# Side-chain recognition between a minibinder and fatty acid oxidation complex subunit alpha

Target, fatty acid oxidation complex subunit alpha: MKIFILRHGEAENFANTDAERQLTPRGRTESEAVAQACKARGFAHFDKVLVSPYIRAQQTWQETSAHFSAKSIQTCEDITPYGQSDQVFDFANAMIDVEKIETLLFVSHLPLVGYLTSEFVKDMTPPMFPTSGLVCIEFDPQTQRGEVLWHSKP

Starting minibinder: QRELTEEEKEELIEEAIDQLDPNMSPKLRKELREFMFEVIAEIEERAGDWDAGEIADALLDFGAFFLKRQ

Predicted complex (target, then binder):
């Protein structure tokens, strides 16, 4: 099955709170471009999409929707910047098994996107995702083995 | 593309800390500053050619993570 991990697009550096930082115009454009490139690689439909509750992650998903579609979309409290990658990995494995997921997309933040990549690919040092960075992983839920197929940036 | 000077790194870090919590204790501010220098070093080693805006965004995300773990 395929795991996709997307970091939110470029966000404004200043807001009343960190949670209120919104995408810049560049962040919107780059999020759409990465989704378009992913569609061109043959991946545009996802069985499940998990999106951080933070506005910048929600907006990133919105910008991808010109190219992406999903059977199910869920706001996930566990994939905020301070989410615990081992708990997210265990939750994802249970969901994959119960719901028979073939394609799973996360829309989240640093550092979690890096740590979560290393949960799926155990021998990999957590990669440093740029904004709108997208990683595709081939993951076998039975063997618990994963391999990064590609890392795309806008 | 050129590498950031130490002065430029300090400015990015102080701006990020102030955005996260402008009233941070001196002890916690020092610890977070040290962590943020490590984040920049990791970016320079592994990511290559990130601009100042990209680094600032990463410092905010990593900083939020750091503060939650305190």
């Amino acid at each position: 099955m395929k795991i996709f991990i997307l970091r939110h697009g470029e966000a404004e550096n200043f807001a009343n709170t960190d949670a209120e930082r919104q995408l810049t115009p560049r962040g919107r454009t780059e999020s759409e471009a990465v989704a378009q490139a992913c569609k061109a690689r043959g991946f545009a439909h996802f069985d499940k999409v998990l999106v951080s509750p933070y506005i910048r992650a929600q907006q990133t998903w919105q910008e991808t929707s010109a190219h992406f579609s999903a059977k199910s979309i869920q706001t996930c409290e566990d994939i905020t910047p301070y989410g615990q990658s081992d708990q997210v990995f265990d939750f994802a494995n249970a969901m994959i098994d119960v719901e028979k997921i073939e394609t799973l997309l996360f829309v989240s933040h640093l550092p979690l996107v890096g740590y979560l990549t290393s949960e799926f690919v155990k021998d990999m040092t957590p990669p440093m995702f740029p904004t709108s960075g997208l990683v595709c992983i081939e993951f076998d839920p039975q063997t618990q083995r994963g391999e990064v197929l590609w890392h795309s940036k806008p | 593309q050129r590498e950031l000077t130490e002065e430029e790194k300090e400015e990015l870090i102080e701006e990020a800390i102030d955005q996260l919590d402008p009233n941070m204790s001196p002890k916690l501010r020092k610890e977070l500053r040290e962590f943020m220098f490590e984040v920049i070093a990791e970016i320079e080693e592994r990511a290559g050619d990130w601009d100042a805006g990209e680094i600032a965004d990463a410092l905010l995300d990593f900083g939020a993570f750091f503060l939650k773990r305190q």

All structures and binding effects here were computed, and only experiment could confirm them.

## The loop and its flanking helices

The first trial, W50Y+D51Y, changed the binder's loop, where Trp50 lay against the target's Met128, Phe129 and Pro130, and Asp51 formed a salt bridge with its Arg26. Predicted affinity went down, and the starting design remained the template. Tyr50 reached only Pro130, while Tyr51 rested on Arg26 and hydrogen-bonded to the target's Glu10. The new bond apparently did not repay the lost charge pair and nonpolar cover.

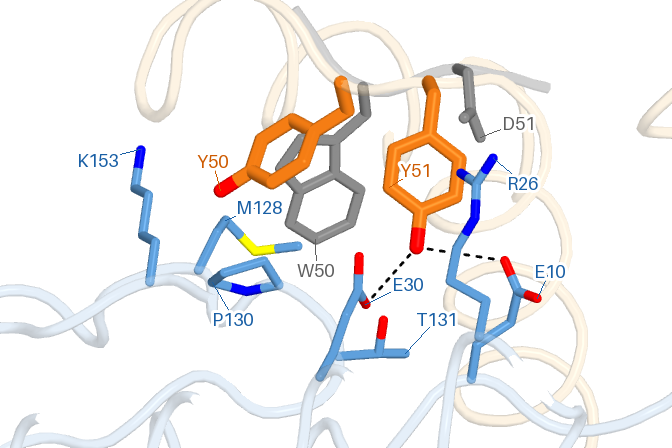
W50Y+D51Y near the target's Glu10, Arg26, Met128 and Pro130, with old side chains gray, new ones orange and target residues blue. The close-ups each come from a single predicted structure, whose polar contacts are dashed; only those that persist from model to model count as bonds in the text.

R46Q+F65Y replaced Arg46 in helix 2, which touched the target's Thr125 and bonded to its Pro126 backbone, and Phe65 in helix 3, which met its Pro81, Tyr82, Pro111 and Tyr115. The variant improved modelled binding and became the template. Gln46 hydrogen-bonded to the backbone at both Pro126 and Met128, while Tyr65 kept the same neighbours. An amide suits exposed backbone, although either edit could have supplied the gain.

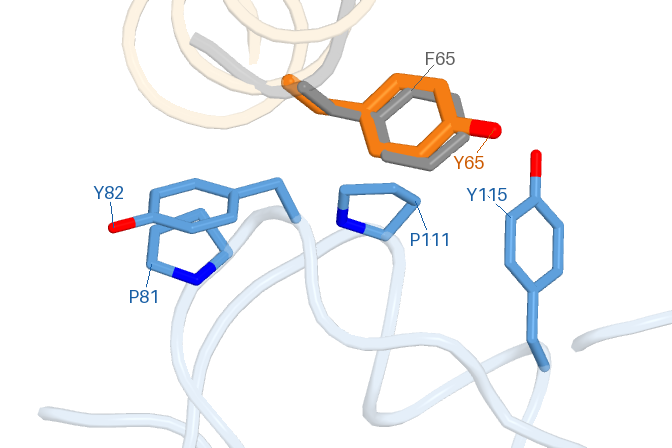
F65Y beside the target's Pro81, Tyr82, Pro111 and Tyr115.

E54W+L60D altered helix 3, where Glu54 paired with the target's Arg7 and contacted its Pro130 and Thr131, and Leu60 leaned on its Asn13 and Arg21. The model indicated severely impaired binding, so the template stayed. No reliable pose emerged. A bulky indole in a polar site, or a charge replacing leucine, may have been responsible.

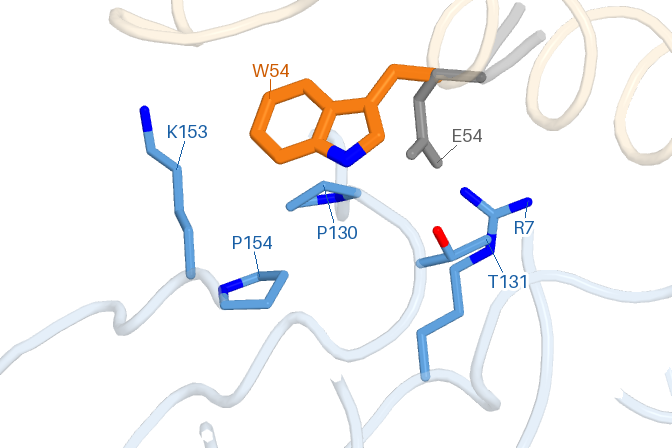
E54W near the target's Arg7, Pro130 and Thr131.

## Helix 3 and the basic pocket

In G53N+D61E, Gly53 had no steady partner, whereas Asp61 bridged to the target's Arg7, Arg21 and Arg56, bonded to its His8 and lay near its like-charged Asp18. The complex was predicted to form more readily, and both edits were kept. Asn53 only grazed the target's Asn13. Glu61 gave up Arg21 but added hydrogen bonds to the target's His109 and Leu110 backbone, suggesting that the longer acid reached further into this basic pocket.

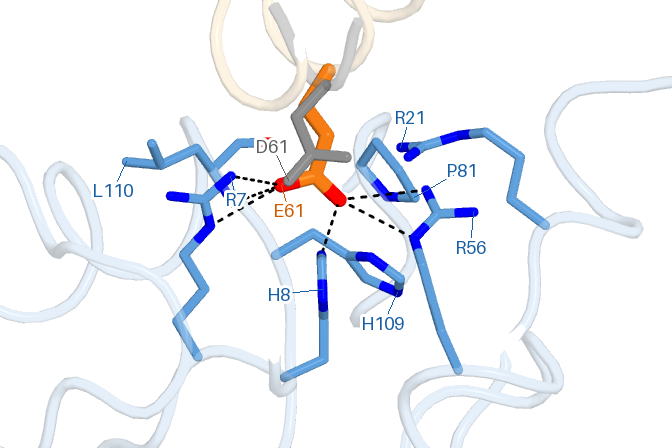
D61E among the target's Arg7, His8, Arg56, His109 and Leu110.

Q19N+N53I shortened Gln19 in helix 1, which touched the target's Phe14 and bonded to its Ala15 backbone, and replaced the loosely engaged Asn53. The target was expected to find this an essentially unchanged partner, and the template stood. Asn19 brushed the target's Asn13 and Phe14, and Ile53 settled against its Glu10. Small losses and gains may have cancelled.

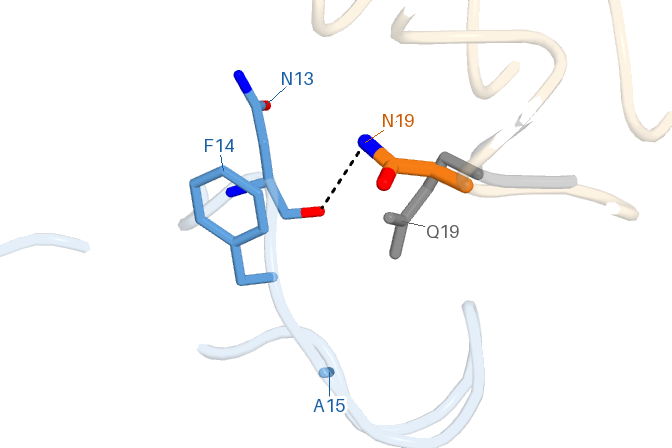
Q19N beside the target's Asn13, Phe14 and Ala15.

E61Q+F62Y neutralized the binder's acid in the basic pocket and added a hydroxyl to Phe62, which sat on the target's Leu110, Pro111 and Met128. The prediction read as a loss in affinity, and neither edit was kept. Tyr62 preserved its contacts, but Gln61 lost both salt bridges and both histidine bonds, holding only Leu110. The missing charge was the likelier cause.

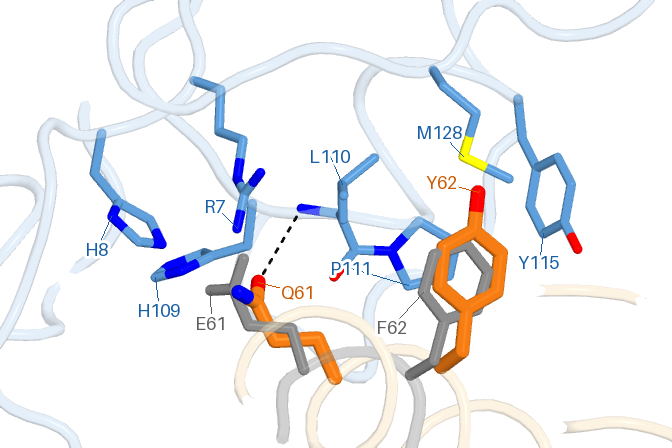
E61Q+F62Y near the target's Arg7, His8, His109, Leu110 and Met128.

## Nonpolar patches and their polar borders

Q19E+F62W charged the binder's contact with the target's Phe14 and Ala15, and enlarged the ring over its Leu110, Pro111 and Met128. Computed affinity fell, leaving the template in place. Glu19 lost the backbone bond, while Trp62 additionally reached the target's Tyr115. Extra contact did not ensure a better fit, perhaps because the indole crowded the patch.

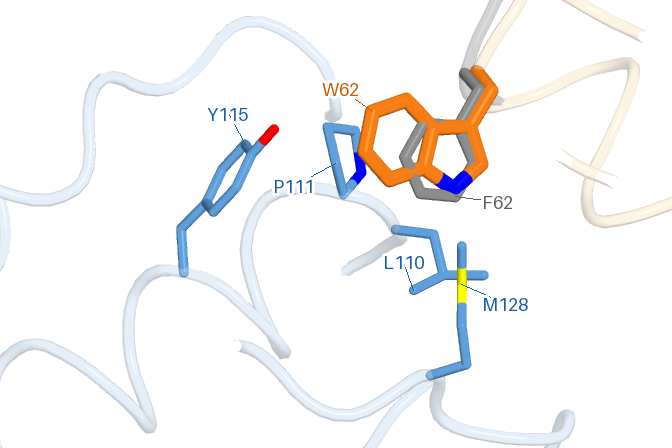
F62W against the target's Leu110, Pro111, Tyr115 and Met128.

I43Y+Y65D replaced Ile43 in helix 2, which rested on the target's Met128, and Tyr65, then against its Pro111 and Tyr115. The variant sharply reduced predicted binding and was dropped. Tyr43 scarcely met Met128, and Asp65 retained only Pro111. Both edits weakened nonpolar contacts, and a carboxylate is probably costly to dehydrate against such a surface.

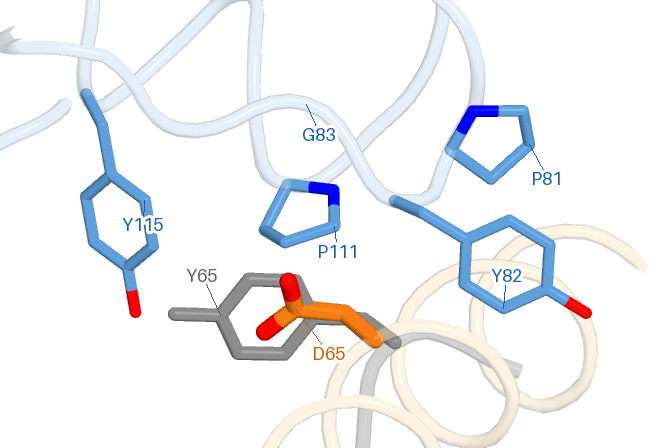
Y65D near the target's Pro81, Tyr82, Pro111 and Tyr115.

Q19E+D57Q again changed the glutamine on the target's Phe14 and Ala15, now together with Asp57 in helix 3, which paired with its Arg7 and Arg21. The model reported impaired binding, and the template was retained. Glu19 made only glancing contact. Gln57 bonded to the target's Ala11 backbone but formed no salt bridge, and the binder's Glu61 lost its bond to the target's His109. The arginines seemed to need this second acid.

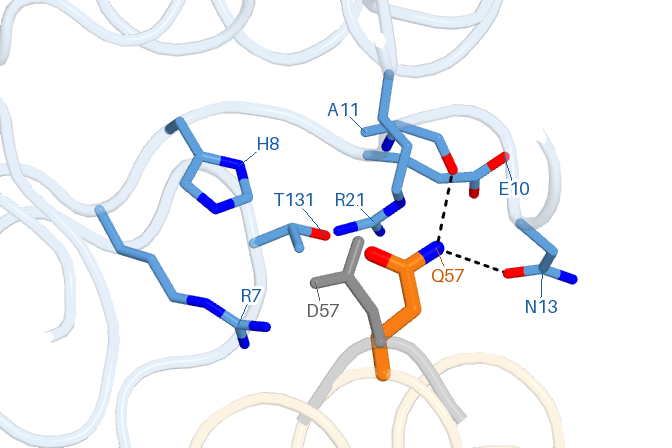
D57Q near the target's Arg7, Ala11 and Arg21.

E54Q+F62L removed the charge of Glu54, partner of the target's Arg7, Pro130 and Thr131, and the ring of Phe62, on its Leu110, Pro111 and Met128. The modelled complex formed more readily, making this the template. Gln54 touched only Pro130, and Leu62 kept Leu110 and Pro111. Meanwhile the binder's Asp57 regained the target's Ala11 backbone and Thr131, and its Ala64 met the target's Asp18. Helix 3 may have seated better, though the contacts did not clearly explain the gain.

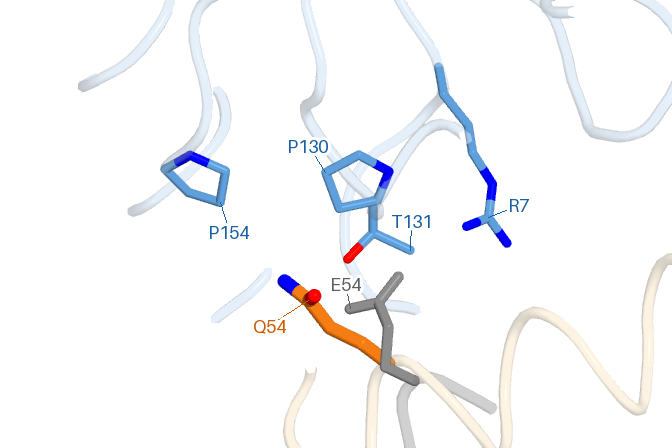
E54Q beside the target's Arg7, Pro130 and Thr131.

L62W+Y65F enlarged Leu62, on the target's Leu110 and Pro111, and removed the hydroxyl from Tyr65, on its Pro81, Tyr82 and Pro111. The target was predicted to find this a looser partner, so the template held. Trp62 spread to the target's Tyr115 and Met128, but Phe65 kept only Pro111. The indole may have displaced its neighbour.

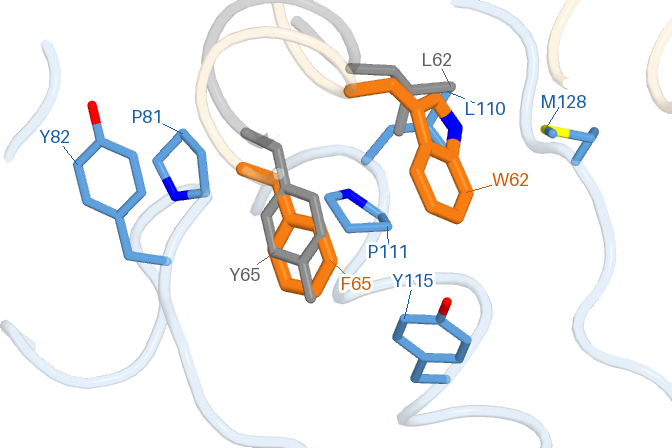
L62W+Y65F among the target's Pro81, Tyr82, Leu110, Pro111, Tyr115 and Met128.

## The rim and the centre

Q19N+N53Q shortened Gln19, which contacted the target's Asn13, Phe14 and Ala15, and lengthened Asn53, then just skimming its Glu10 and Arg26. The calculation pointed to a gain in affinity, and both edits entered the template. Asn19 touched only Phe14, while Gln53 lay along Glu10 and hydrogen-bonded to Asn13. Since Q19N had brought no gain alongside Ile53, the longer amide at 53 plausibly helped, although the template had changed in between.

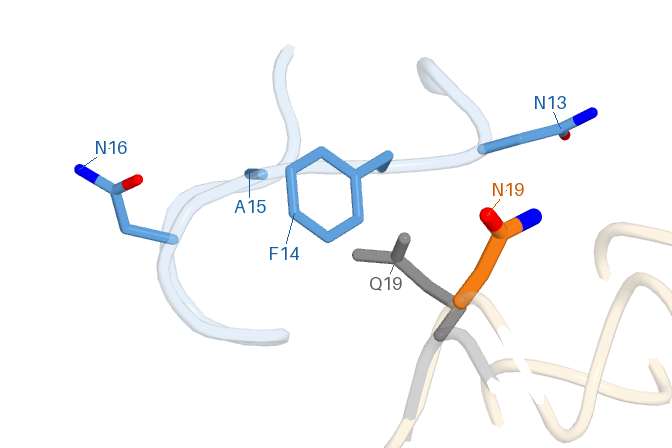
Q19N near the target's Asn13, Phe14 and Ala15.

D57S+E61L replaced both central acids, which together engaged the target's Arg7, Arg21, Arg56, His8 and His109. Predicted affinity dropped steeply, and the variant was set aside. It could not be placed with confidence. Serine and leucine presumably left the target's clustered positive charges uncompensated.

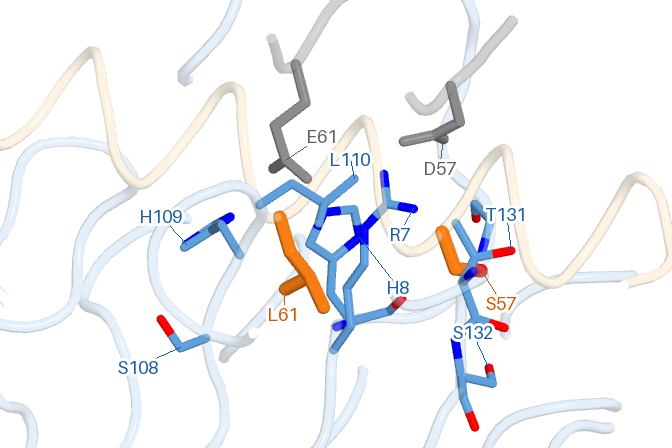
D57S+E61L, laid onto the earlier design's pose, near the target's Arg7, His8, His109 and Thr131.

N19M+L62M put methionines in place of Asn19, on the target's Phe14, and Leu62, now on its Leu110, Pro111 and Met128. This reduced computed binding, and the template stayed. Met19 shifted to the target's Asn13, and Met62 lost Met128. Flexible chains may have fitted these surfaces less snugly.

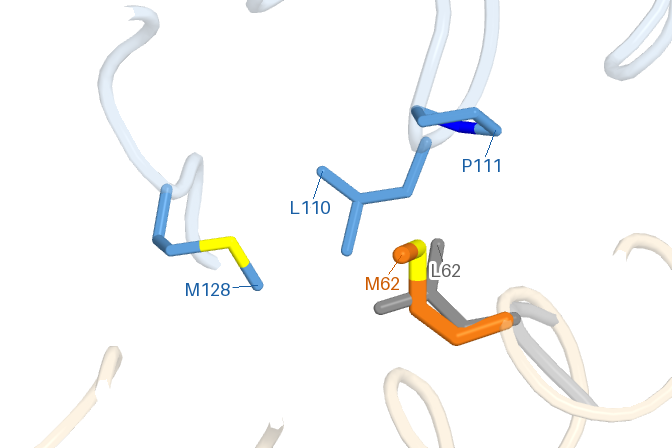
L62M beside the target's Leu110, Pro111 and Met128.

Y65V+K68V trimmed the end of helix 3, where Tyr65 covered the target's Pro81, Tyr82 and Pro111, and Lys68 touched its Tyr82. Modelled binding was about the same, and the edits were not adopted. Both valines met Tyr82, and Val65 also kept Pro81. Modest nonpolar contact apparently sufficed here.

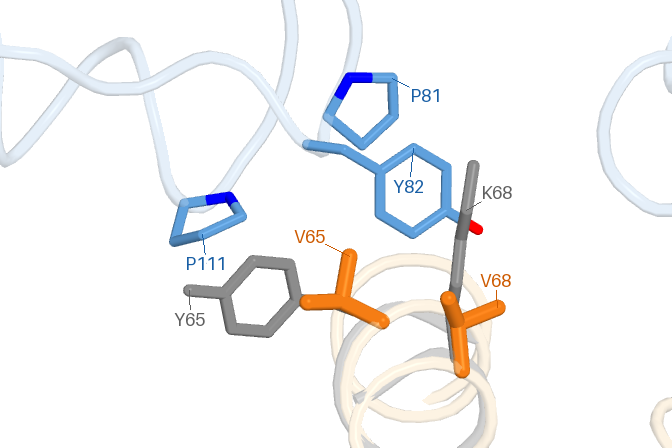
Y65V+K68V near the target's Pro81, Tyr82 and Pro111.

E42D+D49I changed Glu42 in helix 2, which leaned on the target's Met128, and the loop's Asp49, which paired with its Lys153. The complex was predicted to form about as readily, and the template was unchanged. Neither new residue found a steady partner, and the binder's Gln46 lost several contacts. These interactions may have been too exposed to contribute much.

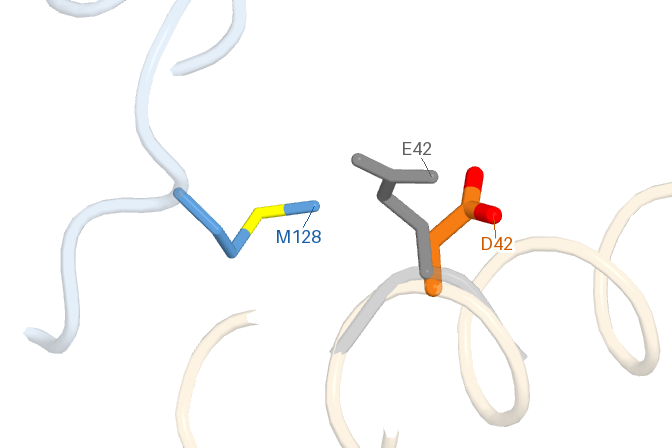
E42D beside the target's Met128.

N19Q+Q46E lengthened Asn19, on the target's Phe14, and charged Gln46, which bonded to its Pro126 and Met128 backbone. The variant was expected to be a looser partner and was not kept. Gln19 gained backbone bonds to the target's Asn13 and Ala15, but Glu46 lost the bond to Pro126. Proline's backbone can only accept a hydrogen bond, and a carboxylate cannot donate one, which may explain the decline.

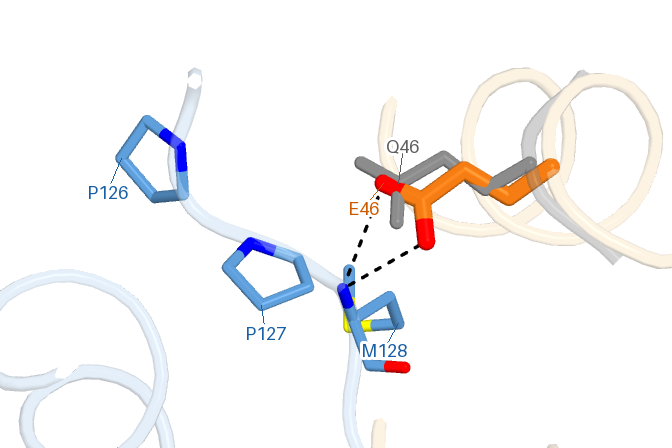
Q46E along the target's Pro126, Pro127 and Met128.

E61Q+A64L neutralized Glu61, held by the target's arginines and histidines, and enlarged Ala64 in helix 3, which sat against its Asp18. The prediction suggested a large loss in affinity, and the template remained. No dependable pose was found. Leucine may have added crowding to the loss of charge, though its share was not isolated.

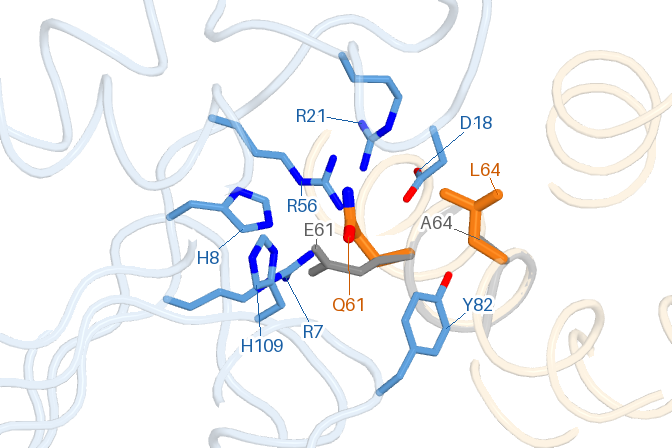
E61Q+A64L, laid onto the earlier design's pose, near the target's Arg7, Asp18, Arg56 and His109.

## The assembled interface

The best design carried Q19N+R46Q+G53Q+E54Q+D61E+F62L+F65Y. It had a confidently modelled interface and was predicted to bind far better than the start.

Its sequence: QRELTEEEKEELIEEAIDNLDPNMSPKLRKELREFMFEVIAEIEEQAGDWDAQQIADALLELGAYFLKRQ

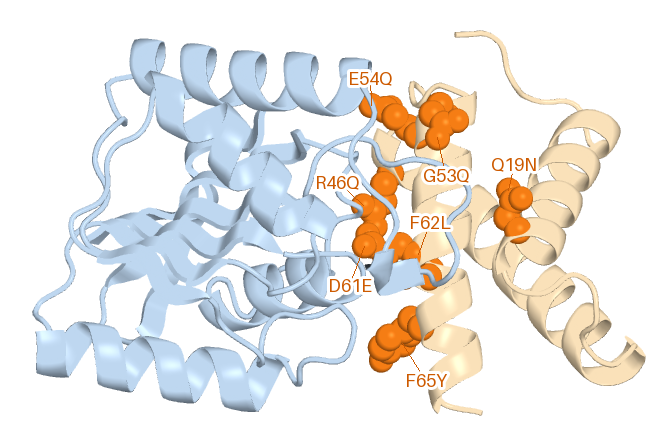
The whole final complex, with the target pale blue, the binder pale orange and side chains differing from the start as orange spheres.

The predictions favored two acids on helix 3, Asp57 and Glu61, facing the target's Arg7, Arg21, Arg56, His8 and His109. Every variant that neutralized either fared worse. Around them, the preferred binder had glutamine at 46 for the target's exposed backbone, at 53 for its Asn13, and at 54, where charge proved dispensable.

Nonpolar support came from the binder's Ile43, Trp50 and Leu62 around the target's Met128, and from tyrosine or valine at 65 against its Pro81 and Tyr82. The binder's Asp51 paired with the target's Arg26, while positions 42, 49 and 68 appeared tolerant.

The predictions disfavored variants with tryptophan at 54 or 62, leucine at 64, or acids at 19, 46, 60 or 65. Because edits came in pairs, these preferences remain inferences, strongest where they recurred.